# Design review: a nanobody against a Pseudomonas HPt domain-containing protein

The target is an HPt domain-containing protein from an unclassified Pseudomonas.

Target sequence: MDALLLPVALREVFISTLRADIQRIEIALDTGNTLHAAQCFHSVAGALGVVNALPLARACVELENQLREQRPGSGLELQARQLAQRLTLFLDQLEQ

Starting nanobody, numbered sequentially: QVQLQESGGGLVQAGGSLRLSCAASGGTSSIGQMGWFRQAPGKEREFVAASYWNVDITYYADSVRGRFTISRDNAKNTVYLEMNSLKPEDTAVYYCAAIRLASPRITKPEDARFWGQGTQVTVSS

Predicted starting complex, target first:
Amino acid sequence: MDALLLPVALREVFISTLRADIQRIEIALDTGNTLHAAQCFHSVAGALGVVNALPLARACVELENQLREQRPGSGLELQARQLAQRLTLFLDQLEQ
Amino acid sequence: QVQLQESGGGLVQAGGSLRLSCAASGGTSSIGQMGWFRQAPGKEREFVAASYWNVDITYYADSVRGRFTISRDNAKNTVYLEMNSLKPEDTAVYYCAAIRLASPRITKPEDARFWGQGTQVTVSS
């Protein structure tokens, strides 16, 4: 996991920044603001790319695109919450 | 808004088993993790076990590892705590707790966002 190569201070900033983004995603989903959720997933994907967490980064880009297009399907909010949980788990594991 | 209701507490002999349940209602889509704490008389509330809600990952306090098993039923918005090989020192009020998606692991009482009212477990010698 290339995020472990960050200096400790940068890793802490990386984690706190992404947790703030996940919180914004949660709020955006709770309030039906799909555009804002997409914007947050965009930012998260960029940060994940920097630390070479590519499967998660690609998942975030895919979901960003779906949220911006507002594709049909009752499962998009659930998919976004599931991805947000995977991100939280990733950050929790990084802090161990 | 998220409301947690525990059940399944009671009196059991040492070496016995008990199963606790915690049903969540209200804004349950905001739950990221659910778990259990306990508080013995005169002691601080302490972490027991927790589960992530949207991934199949669980974790335990060292004092219960191997004896207790946490599980979840997402369809019922419920977590369970299977308690085996119970000891008198497991006697406590057991509290269900939950946190939101963005929060770190729930390992201290101040990490919990939502609490149940508690259910008494008494293990007699």

All structures and changes in binding described here are computed predictions, not measurements.

## Around the target's Q85 and D92

Y52R, when placed in CDR2 of the starting design, shifts predicted binding sharply for the worse. The binder's Y52 lies against the target's Q85 and L89 and hydrogen-bonds to D92. Arginine could in principle pair with that aspartate, but the variant has no reliable modelled pose.

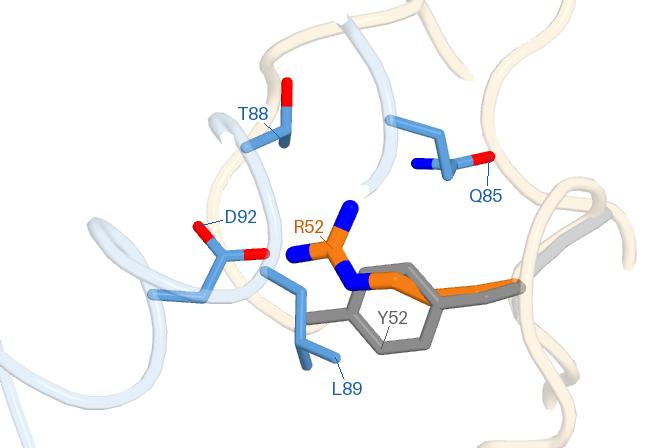
Y52R laid onto the earlier pose, with the old side chain gray, the new one orange and target residues Q85, T88, L89 and D92 blue. Each close-up shows one of several predicted models, with close polar atoms joined by dashes; the text follows the consensus of the predictions, so the two can differ.

The CDR1 edit G32M greatly weakens predicted binding. The glycine only grazes the target's Q85, and with methionine the binder cannot be placed with confidence. There may be no room for a long side chain, or the loop may need glycine's backbone freedom.

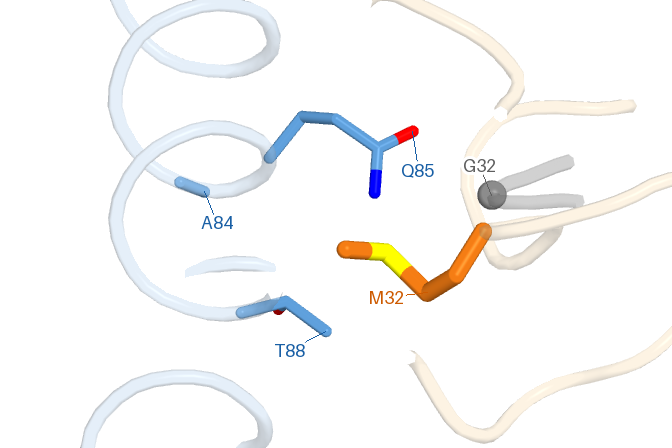
G32M laid onto the earlier pose, beside target A84, Q85 and T88.

If you make R105N in CDR3, predicted binding drops steeply. The arginine rests against the target's D92, while the asparagine variant finds no dependable pose. A short, neutral side chain plausibly suits this acidic neighbor less well than a long, positive one.

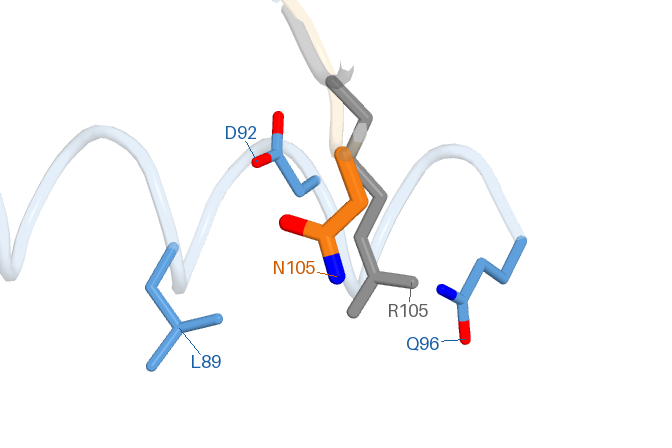
R105N with target L89, D92 and Q96.

## The target's R19, L89 and E26

P104I, placed in what is still the starting design, moves predicted binding far in the unfavorable direction. This CDR3 proline contacts the target's R19, and its replacement leaves the complex uncertain. Proline restricts the backbone, so it may hold a loop shape that isoleucine does not.

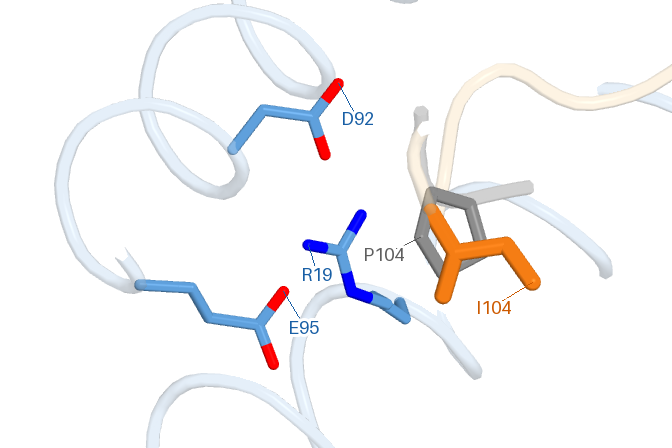
P104I laid onto the earlier pose, near target R19, D92 and E95.

The CDR2 edit I57K greatly strengthens predicted binding and is carried forward. Both side chains pack against the target's L89, and the binder's V55 gains a contact with target R86. Lysine may keep the packing through its carbon chain while offering a charged tip to water, though the contacts do not fully explain so large a gain.

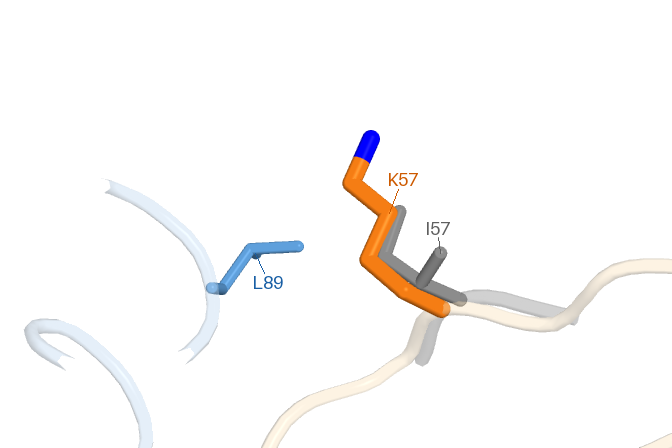
I57K beside target L89.

If you make L101Q in this new best design, predicted binding falls a long way. In CDR3, L101 nestles against the target's E26, R81, A84 and Q85, with backbone hydrogen bonds to E26 and T88. With glutamine the binder adopts a different pose, in which residue 101 touches and hydrogen-bonds to target R19 instead. The original site appears to prefer a nonpolar occupant.

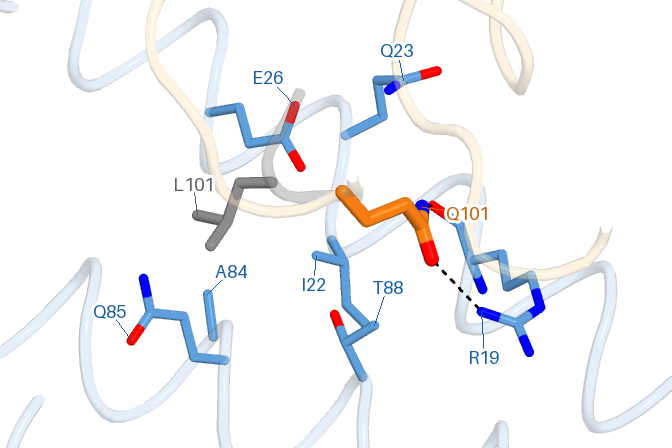
L101Q with target residues including R19, E26, A84, Q85 and T88.

## CDR2 along the target's Q85 and L89

W53Q, when placed in the best design so far, shifts computed binding strongly for the worse. The binder's W53 makes a backbone hydrogen bond to target Q85, and no trustworthy pose emerges with glutamine. A backbone bond alone does not explain this; the large ring may support the loop's shape.

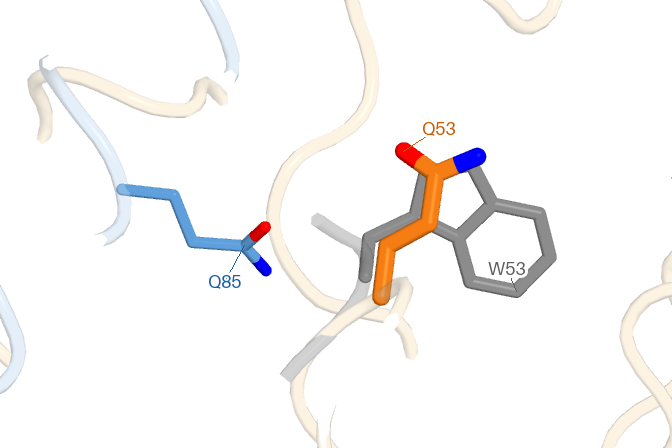
W53Q beside target Q85.

The CDR2 edit Y52V severely weakens predicted binding. Valine probably lacks the reach to reproduce tyrosine's contacts with the target's Q85, L89 and D92, although the modelled complex is too uncertain to show what it does instead.

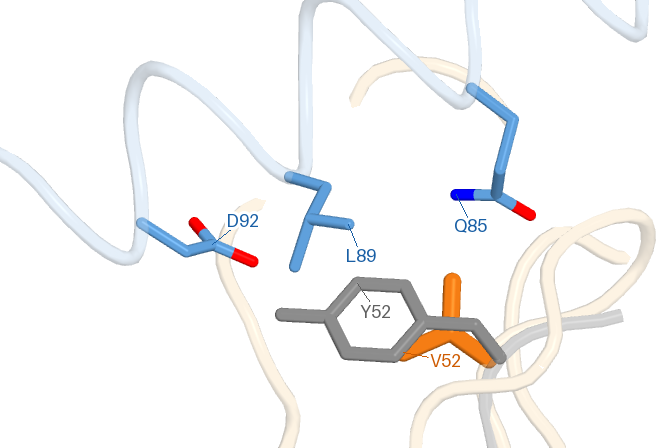
Y52V laid onto the earlier pose, with target Q85, L89 and D92.

If you make the more conservative Y52F, predicted binding also goes far down, and the binder has no settled placement. Phenylalanine keeps the ring but lacks the hydroxyl that can bond to target D92. This suggests that an aromatic ring is not enough at this position.

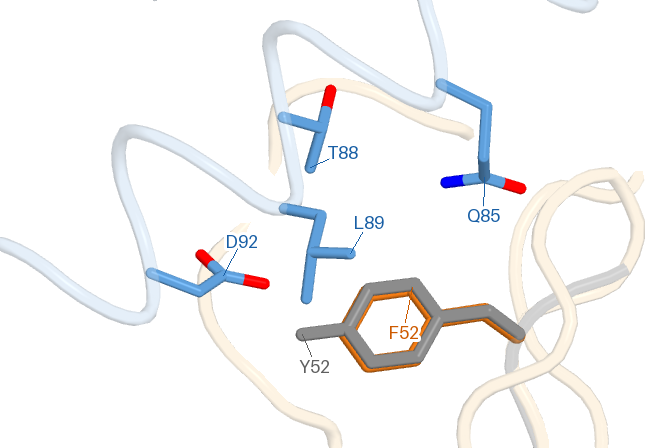
Y52F laid onto the earlier pose, with target Q85, T88, L89 and D92.

K57L, introduced into the best design so far, brings a large unfavorable shift in predicted binding. The lysine lies against target L89, and although leucine seems a natural partner for it, the variant cannot be positioned reliably. With isoleucine and leucine both well behind lysine, charge or an unbranched chain seems to matter more here than hydrophobicity.

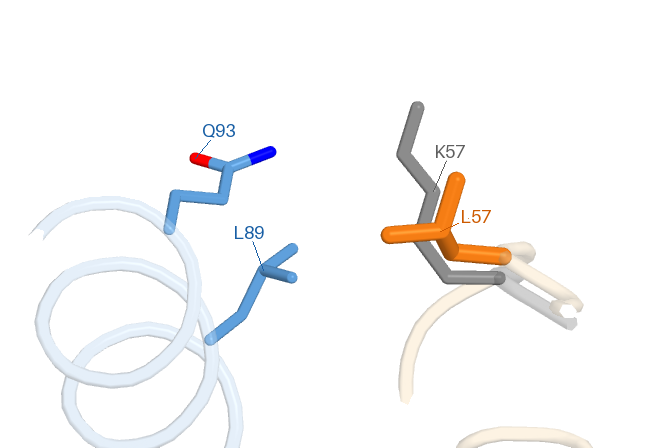
K57L with target L89 and Q93.

## CDR3 at the target's E26

The CDR3 edit R100H weakens predicted binding. The arginine lies against the target's E26 and forms salt bridges with E26 and D30, whereas histidine hardly reaches E26. Being shorter and mostly uncharged, histidine is probably a poorer match for this acidic patch.

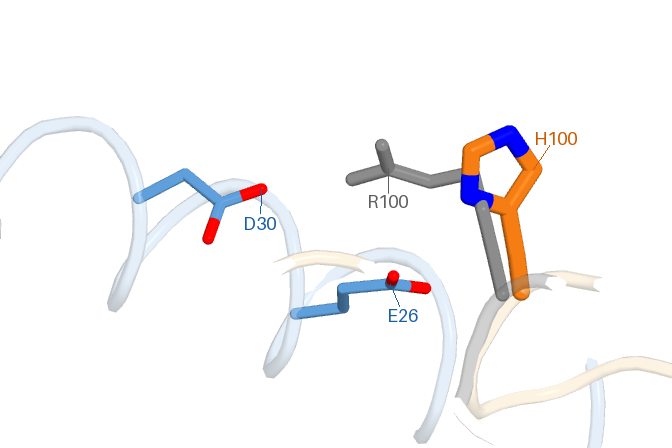
R100H with target E26 and D30.

If you make L101I in the binder, predicted binding goes up, and the edit joins I57K in the best design so far. Isoleucine keeps leucine's packing against target E26, R81, A84 and Q85 and the backbone hydrogen bonds to E26 and T88. Elsewhere, the binder's A102 gains a backbone hydrogen bond to E26, and its V55 meets target L89. Branching nearer the backbone may adjust how the loop sits while keeping the site's occupant nonpolar.

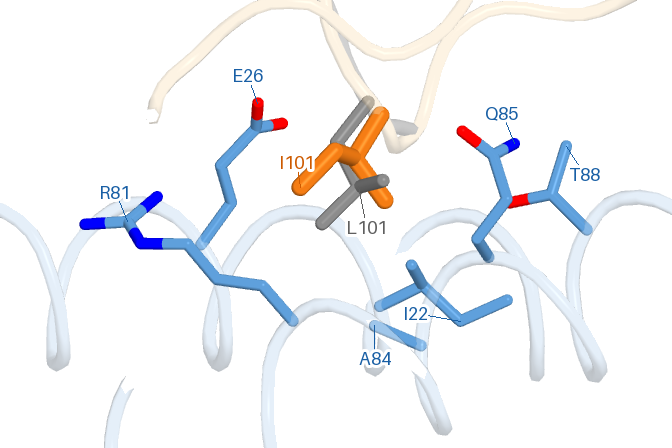
L101I among target I22, E26, R81, A84, Q85 and T88.

## Side chains facing the target's D92

Y52F, this time placed in the I57K/L101I design, again shifts predicted binding heavily for the worse. Tyrosine's contacts with target Q85, L89 and D92 give way to an uncertain pose, so the change in CDR3 has not made phenylalanine acceptable.

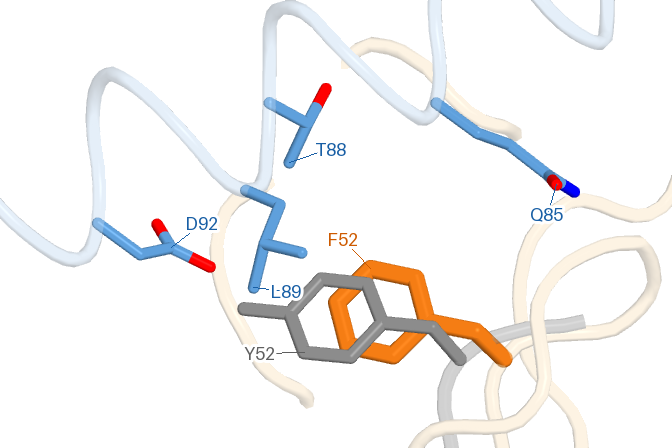
Y52F with target Q85, T88, L89 and D92.

The charge-preserving CDR3 edit R105K leaves predicted binding about as it is and is not kept. Lysine stays against target D92 and adds a backbone hydrogen bond to it. Set beside the asparagine result, this supports a preference for a long, positive side chain.

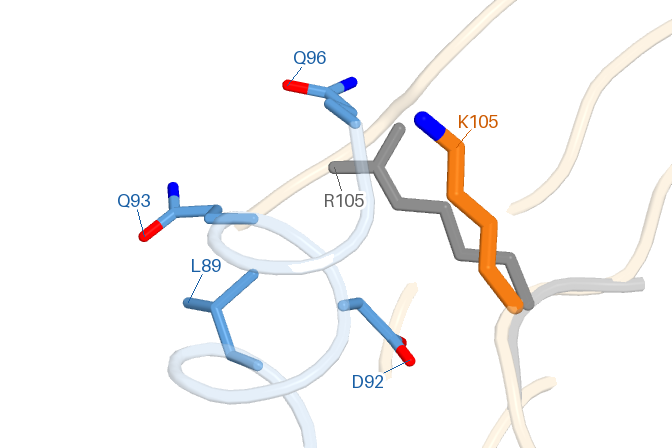
R105K with target L89, D92, Q93 and Q96.

If you make Y52M in the binder, predicted binding roughly stays put, and tyrosine is retained. Methionine holds on to target L89 but gives up the Q85 contact and the D92 hydrogen bond, while the binder's V55 loses touch with L89. The bond to D92 therefore seems dispensable for some side chains. Methionine's flexibility may help it fit, but the contacts do not explain why it is tolerated when phenylalanine is not.

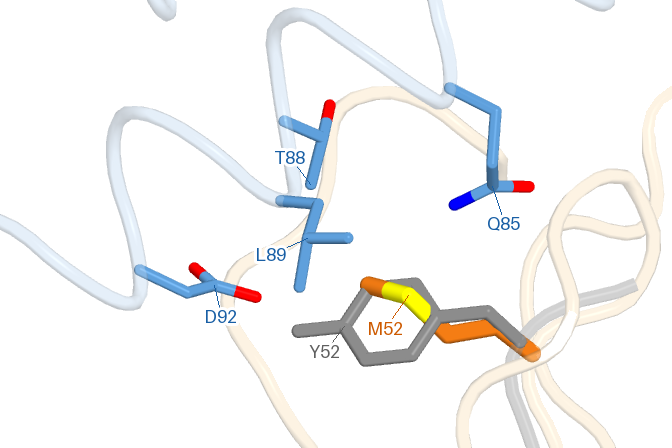
Y52M with target Q85, T88, L89 and D92.

## Near the target's T88 and R81

S103L, when placed in the best design so far, leaves predicted binding about where it was and is not adopted. This CDR3 serine only brushes target T88, and leucine makes similarly faint contact with R19 and T88. The added bulk apparently finds little to pack against.

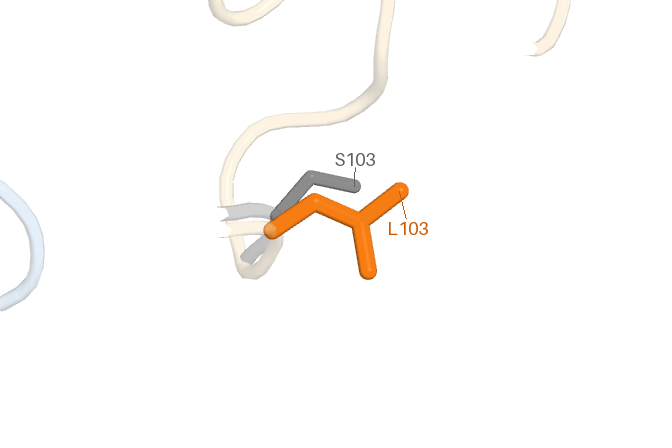
S103L, with no target residue close enough to be drawn.

The CDR1 edit S30Q leaves expected binding essentially unchanged, so serine stays. Both residues merely skim the target's E26 and R81, which suggests a peripheral position.

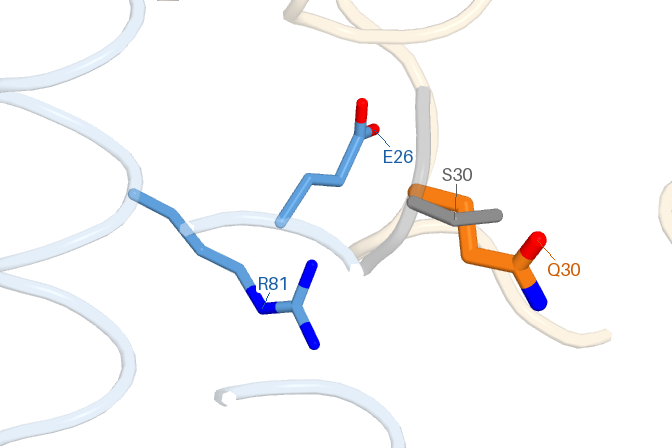
S30Q with target E26 and R81.

If you make N54L in CDR2, predicted binding rises, and the edit is kept. The asparagine contacts the target's Q82 and Q85; leucine keeps both and reaches R81 as well. It also recovers a backbone hydrogen bond to Q85 that this position makes in the starting design. A nonpolar side chain may fit better against the carbon stretches of these long polar residues.

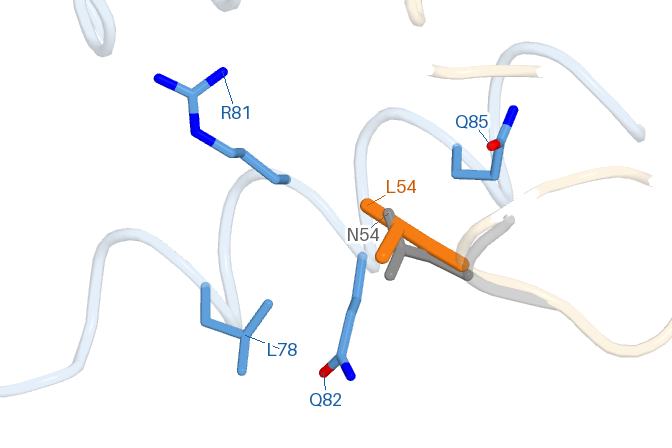
N54L with target L78, R81, Q82 and Q85.

## The whole interface

The best design overall is N54L/I57K/L101I. It has a confidently modelled interface and is predicted to bind far better than the starting nanobody.

Final sequence: QVQLQESGGGLVQAGGSLRLSCAASGGTSSIGQMGWFRQAPGKEREFVAASYWLVDKTYYADSVRGRFTISRDNAKNTVYLEMNSLKPEDTAVYYCAAIRIASPRITKPEDARFWGQGTQVTVSS

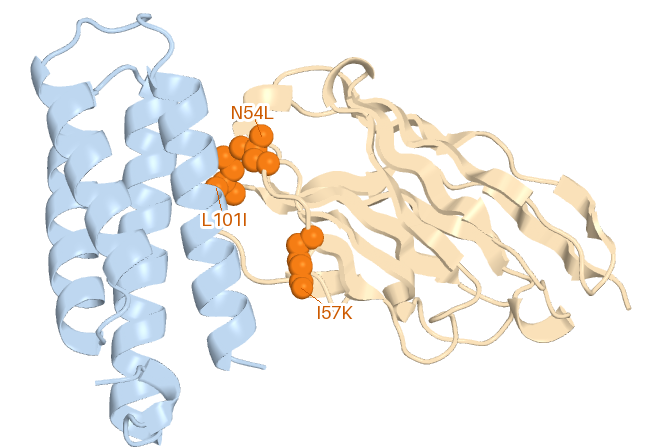
The final complex, with the target pale blue, the binder pale orange and the side chains that differ from the start shown as orange spheres.

## What the target wants from a binder

The predictions favor a binder that covers two helical stretches of the target, R19 to E26 and R81 to D92. CDR3 bridges them at binder position 101, which wants a branched nonpolar residue: isoleucine does better than leucine, and glutamine far worse. Around it, the predictions favor proline at 104, arginine or lysine at 105 facing target D92, and arginine over histidine at 100. In the final model R100 still contacts target E26 but lacks its earlier salt bridges, so their importance is uncertain.

CDR2 follows the helix carrying the target's Q85 and L89. Here the favored binder residues are tryptophan at 53, leucine at 54 and lysine at 57. Position 52 accepts tyrosine or methionine, but arginine, valine and even phenylalanine are predicted to cost a great deal.

The predictions also argue against methionine in place of the binder's G32, isoleucine or leucine at 57, glutamine at 53, isoleucine at 104 and asparagine at 105. The larger side chains tried at binder positions 30 and 103 scarcely meet the target and bring no predicted gain.